Target, a bacterial toxin: MNIVFDELKNRKLKKERNVTFEMVIEKMAKGEILLDFEHPNKEKYPNQRIMVIELNGYPCCVPYIQTNDEIVLKTIFPDRRFKKLLKKGDKP

Starting binder, a nanobody: QVQLQESGGGLVQPGGSLRLSCAASGTTLGSNVMGWYRQAPGKERELVASIFGRDFTVYAESVEGRFTISRDNVKNTLYLQMNSLKPEDTAMYYCRDKGSGSWGQGTQVTVSS

A model of the two together, with the target as the first chain:
Amino acid sequence: MNIVFDELKNRKLKKERNVTFEMVIEKMAKGEILLDFEHPNKEKYPNQRIMVIELNGYPCCVPYIQTNDEIVLKTIFPDRRFKKLLKKGDKP
Amino acid sequence: QVQLQESGGGLVQPGGSLRLSCAASGTTLGSNVMGWYRQAPGKERELVASIFGRDFTVYAESVEGRFTISRDNVKNTLYLQMNSLKPEDTAMYYCRDKGSGSWGQGTQVTVSS
Repeated sequence: MNIVFDELKNRKLKKERNVTFEMVIEKMAKGEILLDFEHPNKEKYPNQRIMVIELNGYPCCVPYIQTNDEIVLKTIFPDRRFKKLLKKGDKP
Repeated sequence: QVQLQESGGGLVQPGGSLRLSCAASGTTLGSNVMGWYRQAPGKERELVASIFGRDFTVYAESVEGRFTISRDNVKNTLYLQMNSLKPEDTAMYYCRDKGSGSWGQGTQVTVSS
């Protein structure tokens, strides 16, 4: 499974938001995903999903598309609605 | 209300195989992050395998190459195929749905010569 992204977008994210797609890939490889769901606007984004991960201590949404052989990361944006997921939640 | 029920555990010799199942109700398995965890006596519960998106999978290093997580969205069931079992795999195995935070009741796997 290849994980790919636009390099120009990645540089912009680093400059403007202090996050990178490499940080997302590290979280994915460790299984540190808080949520994963279909994009709510299925008409505009019919094959897009959103994963929620913690980056720099804050919840971020990462829209992506998955084909047979690739995951294409689209962008990274903070989303305060998911702050409660940052609790110590993986243990009973 | 989300309910998860594991099955398929048992006693097996080293080198043997088992297939665990987790039947889900009150949720659709393909809509969030699912995983298998295990807890041996006196130890903390640890992640064994996770699946999210269509088929992106992650494995603990100790089980990679021996265990396979999968799901059947028609049957709404999560699976863990466990091959080449070792005594150190002995534990209670739990299914988890991270969207709801729900856990199953667990199924015991015992690997003993």

The site joins a helical patch of the target (M28, A29, K30) to strand residues including I3, L34, D36, R49, Y64, Q66 and I71, and to loop residues such as M1, G31, I33, N68 and P92. The starting binder meets it with all three CDR loops and part of its framework. Numbering runs sequentially along each chain, without an antibody scheme. All structures here are computed, and every outcome reflects a predicted score for the interface, unconfirmed by experiment.

## Positions 58, 98 and 99

The variant combining V58->F in CDR2 with K98->Y and G99->S in CDR3 ranks better than the starting design and becomes the current lead. Binder V58 lies against target A29, K30 and G31, whereas the larger phenylalanine reaches the nonpolar I3 and M28 as well as A29. Binder Y98 rests against target I33, replacing the lysine's hydrogen bond to that residue's backbone, and both Y98 and S99 form main-chain hydrogen bonds with the main chain of target D36.

The whole binder also shifts. Its framework residues Y37 and L47 engage target G31, while its V33 leaves target I33 and L35 and its G53 loses a bond to D36. Better nonpolar packing and backbone pairing may both contribute, but no single swap can take the credit.

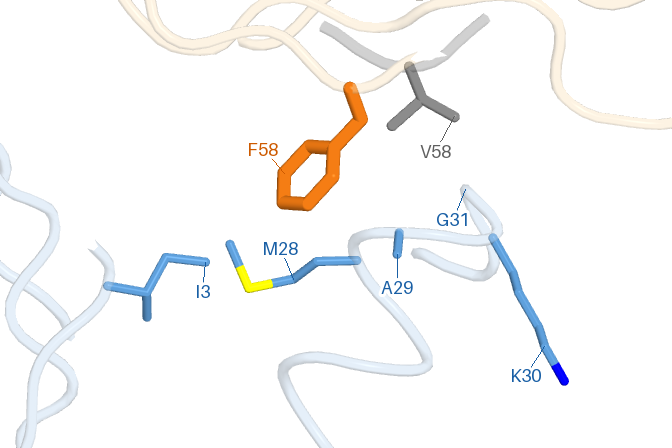
V58->F near target I3, M28, A29, K30 and G31, with the old side chain gray, the new one orange and target residues blue. Only one of the repeated predictions is pictured each time, with dashes for its possible hydrogen bonds; only those that persist from model to model count as bonds in the text.

## Positions 53, 56 and 99

With G53->T, F56->M and S99->F, the variant ranks lower than the current lead. Binder T53 gains contact with target R49 and hydrogen bonds to Q66. However, M56 gives up the phenylalanine's contacts with target N2 and I3 while picking up Q66 and D69, and F99 touches target F37 but lacks the backbone bond to D36. These losses may outweigh the gains.

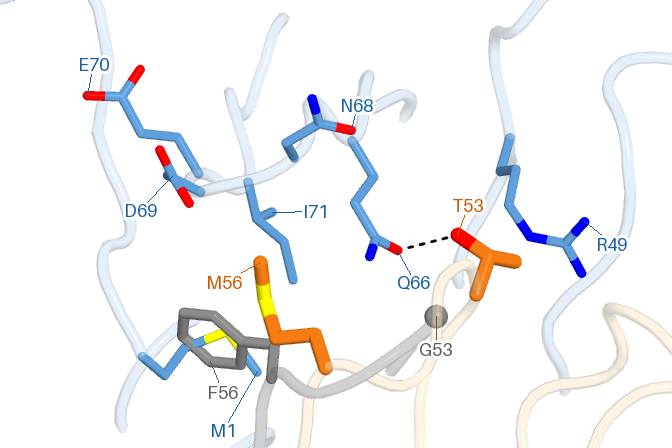
F56->M and G53->T near target M1, R49, Q66, D69 and I71.

## Positions 32, 98 and 99

Together, N32->Y, Y98->L and S99->V are predicted to be very harmful, and the binder can no longer be placed reliably. In the current lead, binder N32 only grazes target R49, while Y98 and S99 pair with the backbone of D36. Disturbing that CDR3 segment is a plausible cause, although the bulkier residue at 32 could also be responsible.

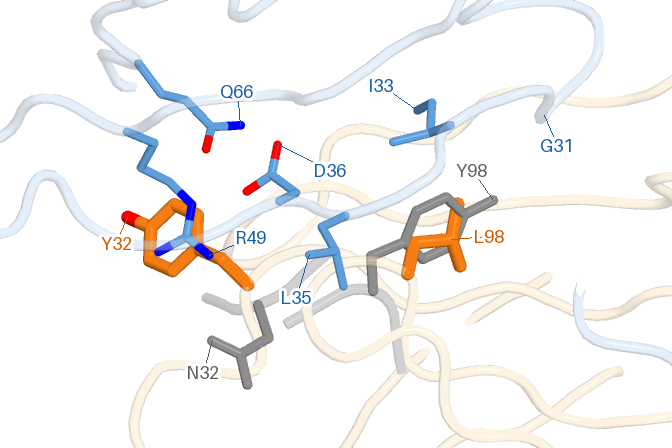
Y98->L and N32->Y, laid onto the earlier pose, near target I33, L35, D36 and R49.

## Positions 32, 53 and 56

The combination of N32->E, G53->Y and F56->M is far inferior by the score and yields no dependable binding mode. It removes the binder's ring from target M1, N2, I3 and I71, inserts a rigid ring where a glycine sat beside target Q66, and adds a charge near target R49. Their separate effects cannot be untangled.

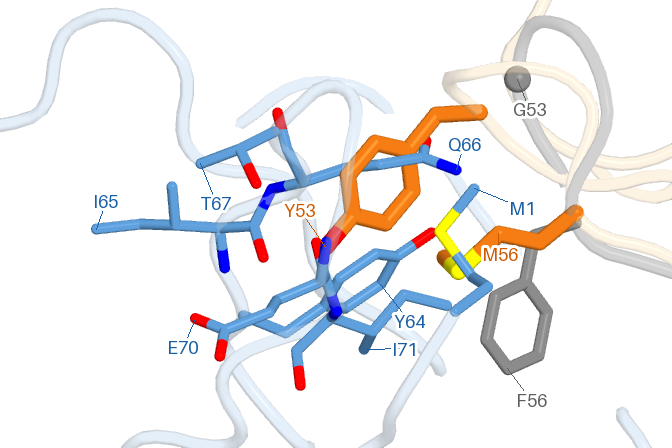
F56->M and G53->Y, laid onto the earlier pose, near target M1, Y64, Q66 and I71.

## Position 96

R96->S ranks far worse, leaving the binder's placement uncertain. In the current lead, this CDR3 arginine hydrogen-bonds to the backbone of target I33 and L34. Its long side chain ends in a group well suited to donating bonds to carbonyl oxygens, and serine is probably too short to reach them.

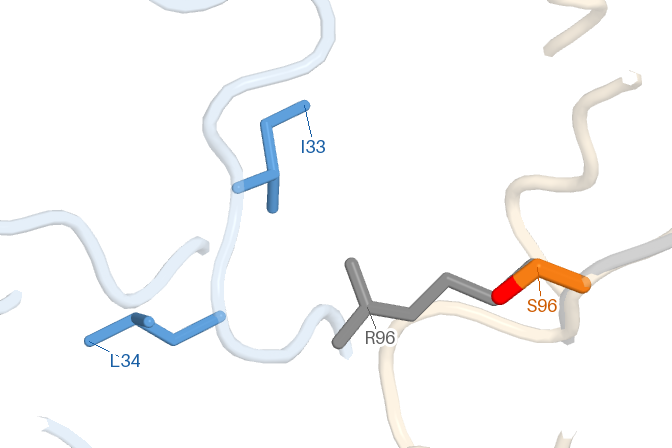
R96->S, laid onto the earlier pose, beside target I33 and L34.

## Position 56

The swap F56->P ranks much lower. Binder F56 covers target M1, N2, I3 and I71, but proline keeps no lasting contact. The loss spreads: binder F58 parts from target I3 and M28, and binder L47 from K30. This suggests that the ring helps seat its neighbours, though proline may also distort CDR2.

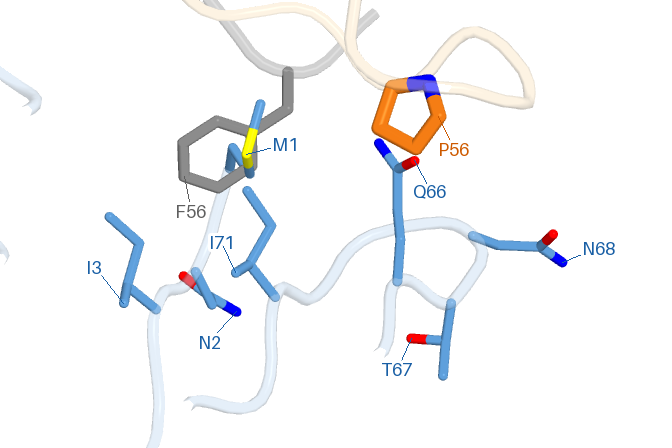
F56->P near target M1, N2, I3 and I71.

## Position 53

G53->M is superior by the score, and the current lead now includes it. The binder's glycine hardly reaches target Q66, whereas methionine lies against R49, Y64, I65 and Q66. Nearby, binder F52 gains contact with target Y64 and loses a backbone bond to Q66. A long, flexible side chain appears to fill vacant space here, perhaps more readily than the threonine or tyrosine tried earlier alongside other swaps.

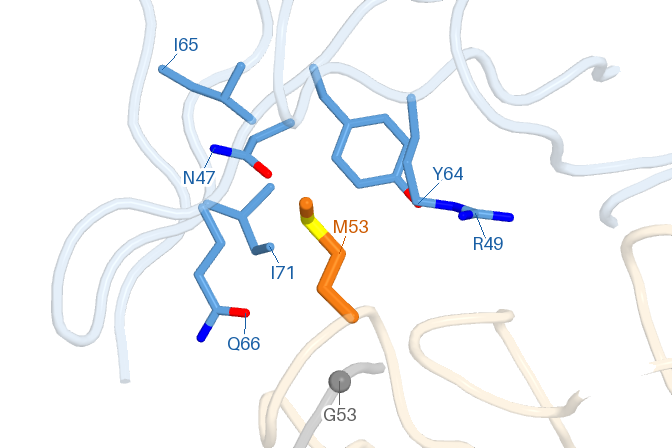
G53->M near target R49, Y64, I65 and Q66.

## Position 98

Y98->W is predicted to be strongly harmful. Tryptophan retains the tyrosine's contacts with target I33 and D36, including the backbone bond, so the local contacts do not explain the drop. Elsewhere, binder F52 loses target Y64 and binder F56 loses N2, hinting that the larger ring nudges CDR2 out of place.

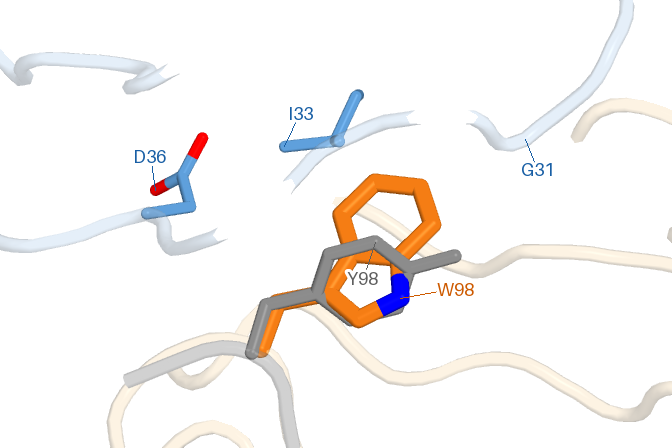
Y98->W near target G31, I33 and D36.

## Positions 32, 56 and 58

A variant carrying N32->D, F56->A and F58->S ranks far lower and has no trustworthy docked position. The binder's F56 and F58 jointly cover a largely nonpolar target surface that includes M1, I3, M28, A29 and I71. Alanine and serine would leave much of it bare, which is the likeliest explanation, though the aspartate's share is unknown.

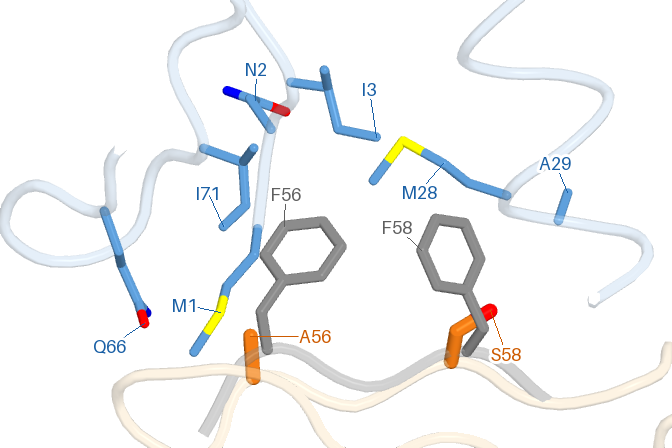
F56->A and F58->S, laid onto the earlier pose, near target M1, I3, M28, A29 and I71.

## Position 54

R54->M ranks higher and is carried forward in the current lead. The CDR2 arginine touches target Q66 and makes hydrogen bonds involving Q66 and N68. Methionine gives up those bonds and simply lies against both residues, while binder S31 gains a backbone hydrogen bond to target R49. Since the arginine forms no salt bridge here, an uncharged chain may cover this surface at a lower cost in shedding water.

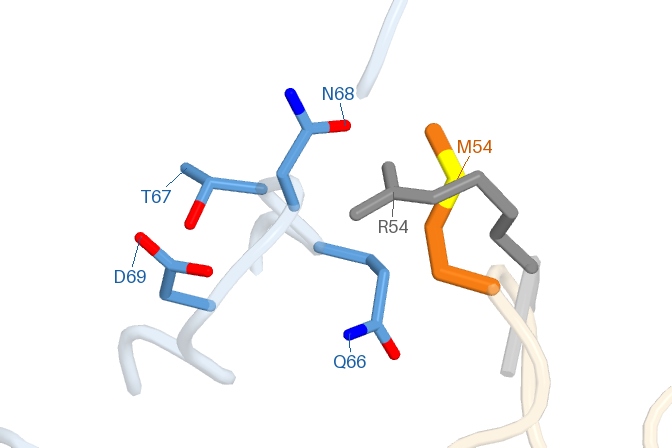
R54->M near target Q66, T67, N68 and D69.

## Position 33

By the score, V33->W is far inferior, and the predicted complex becomes unreliable. This small CDR1 valine sits against target D36, the residue with which CDR3 pairs. There is probably too little room for tryptophan.

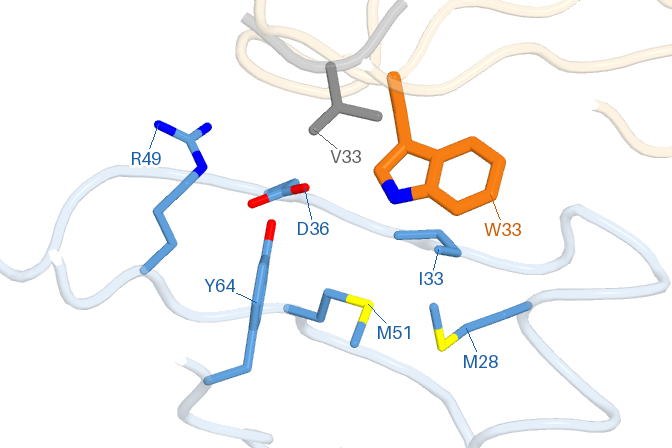
V33->W near target M28, I33, D36, R49 and Y64.

## Position 52

The swap F52->N is predicted to be very harmful, with no convincing arrangement of the two proteins. Binder F52 nestles among target M28, Y64 and I71, a hydrophobic group well matched to an aromatic ring. The smaller, polar asparagine would presumably leave a gap among side chains that offer it little hydrogen bonding.

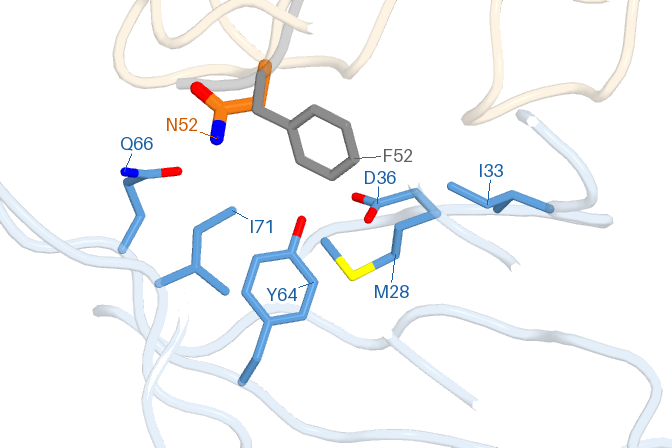
F52->N, laid onto the earlier pose, near target M28, Y64 and I71.

## Position 33 again

V33->T ranks worse than the current lead. Threonine is close to valine in shape, keeps the contact with target D36 and adds a hydrogen bond to it, but binder S31 loses its bond to target R49. The new bond may not repay that loss and the cost of burying a hydroxyl group.

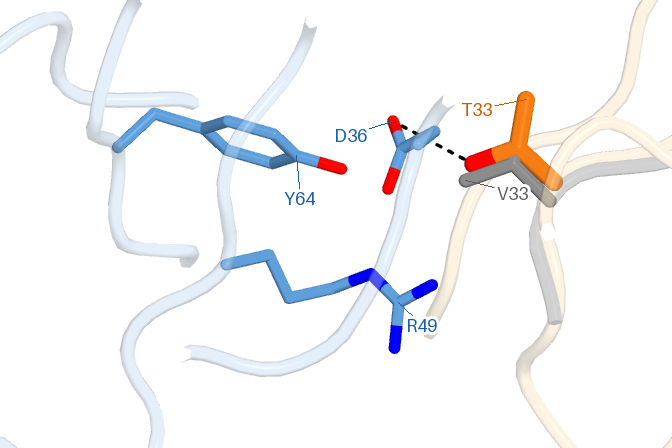
V33->T near target D36, R49 and Y64.

## Position 99

S99->R is predicted to be harmless, ranking about level with the current lead, which keeps its serine. The backbone bond to target D36 disappears, and the arginine only brushes target L35, D36 and F37. That particular bond therefore seems dispensable, and its loss alone is unlikely to explain the earlier result with F99.

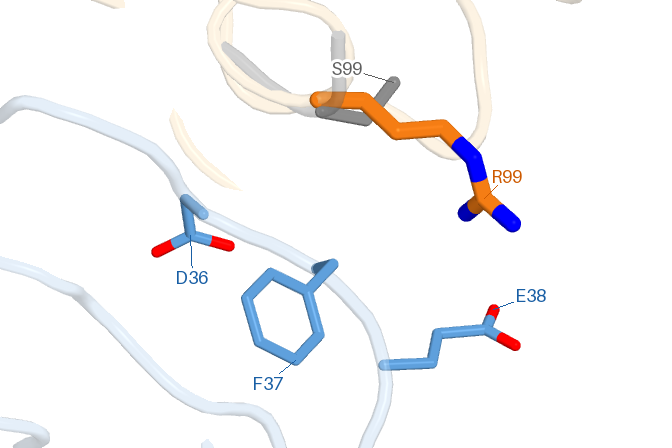
S99->R near target D36, F37 and E38.

## Positions 33, 57 and 58

Combining V33->M, T57->V and F58->K gives a variant that ranks much worse and lacks a credible binding geometry. Binder T57 has no persistent target contact to lose. Lysine at 58, however, would bring a charge to the nonpolar target residues I3, M28 and A29, and methionine at 33 may crowd target D36. Either could account for the result.

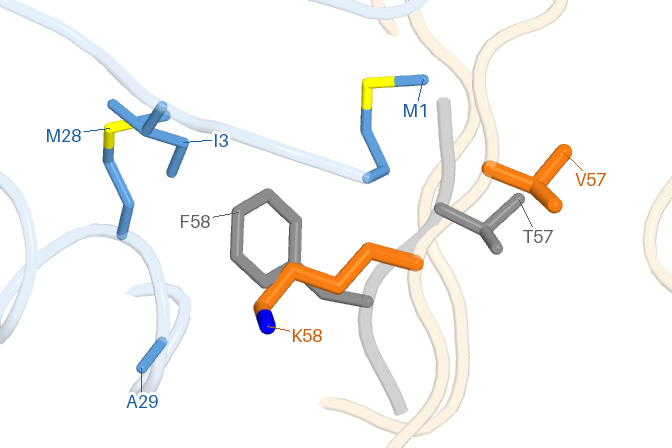
F58->K and T57->V near target M1, I3, M28 and A29.

## Position 96 again

R96->F is far inferior by the score, and the binder finds no well-defined position. Phenylalanine supplies bulk but cannot reproduce the arginine's hydrogen bonds to the backbone of target I33 and L34. Taken with the serine result, this suggests that the position needs both reach and hydrogen-bond donors.

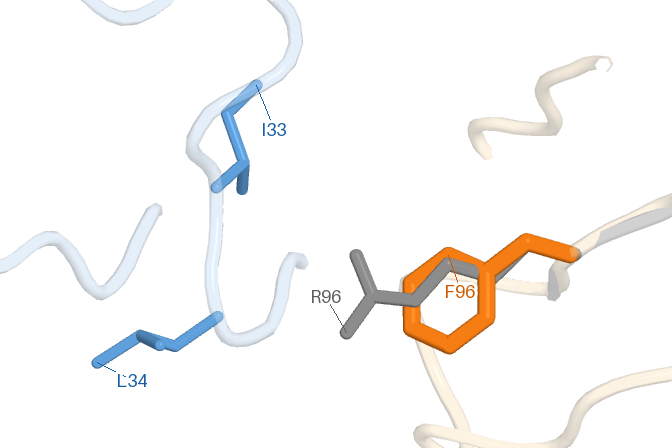
R96->F, laid onto the earlier pose, beside target I33 and L34.

## Position 98 again

With Y98->R, the variant ranks far lower and its docking is uncertain. Arginine could in principle keep the main-chain bond to target D36, and might even be drawn to that residue's charge. The result points instead to the value of the tyrosine ring lying against target I33 and D36.

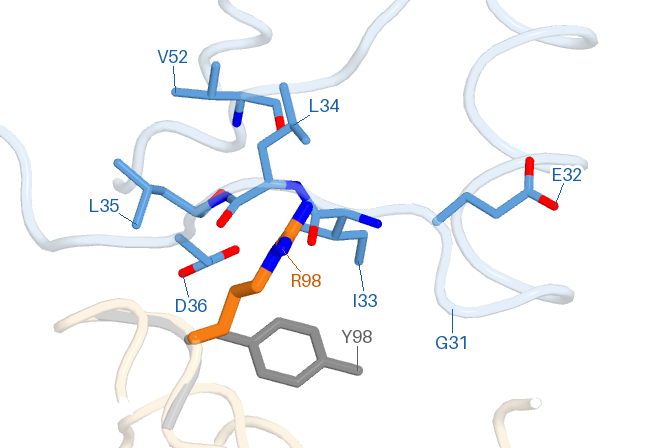
Y98->R, laid onto the earlier pose, near target I33, L34, L35 and D36.

## Another swap at position 98

Y98->D is predicted to be severely harmful, again without a reliable model of the complex. Aspartate is short for covering target I33 and would place a negative charge near target D36. Since tryptophan and arginine also fare poorly, the position appears selective for both size and chemistry.

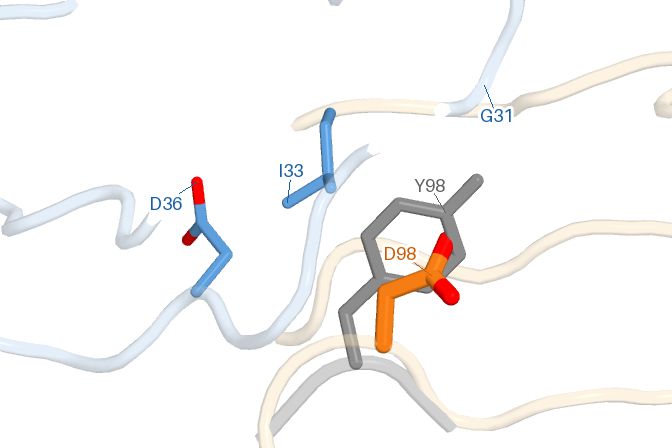
Y98->D, laid onto the earlier pose, near target G31, I33 and D36.

## The resulting design

The best design overall carries G53->M, R54->M, V58->F, K98->Y and G99->S. It ranks far better than the starting nanobody, and its interface is predicted with confidence.

Final binder: QVQLQESGGGLVQPGGSLRLSCAASGTTLGSNVMGWYRQAPGKERELVASIFMMDFTFYAESVEGRFTISRDNVKNTLYLQMNSLKPEDTAMYYCRDYSSGSWGQGTQVTVSS

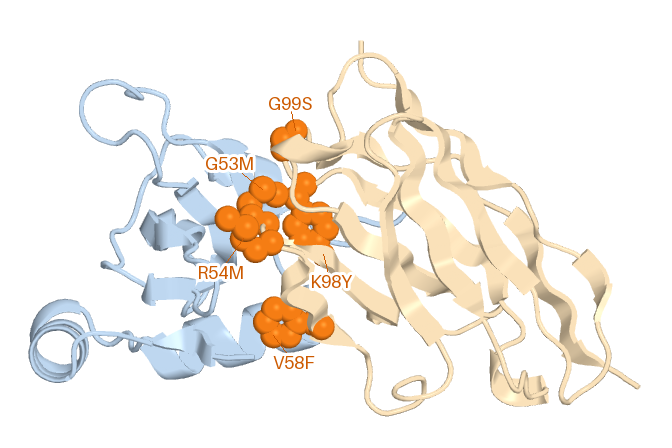
The whole final complex, with the target pale blue, the binder pale orange and the side chains that differ from the start as orange spheres.

## What the target wants

The predictions favor an aromatic CDR2 face, with binder F52 against target M28, Y64 and I71, F56 against M1, N2, I3 and I71, and F58 against I3, M28 and A29. The support is most direct at 52 and 56, since 58 is only ever changed in combination. Beside these rings, flexible, uncharged methionines are favored at binder 53, over target R49 and Q66, and at 54, over Q66 and N68.

Along target I33 to D36, the predictions favor arginine at binder 96 for hydrogen bonds to the backbone, tyrosine at 98 for a well-fitted ring, and a compact, nonpolar valine at 33. Position 99 accepts serine or arginine. The binder's framework completes the modelled interface, with Y37 and L47 at target G31 and R45, Y94 and W103 at P92, although none of these positions is varied.

The predictions argue against small or polar replacements for the CDR2 rings, removal of binder R96, a charge or a larger ring at 98, and bulk at 33. They also caution against valuing hydrogen bonds for their own sake: against this target, V33->T adds one and ranks lower, while R54->M trades them for packing and ranks higher.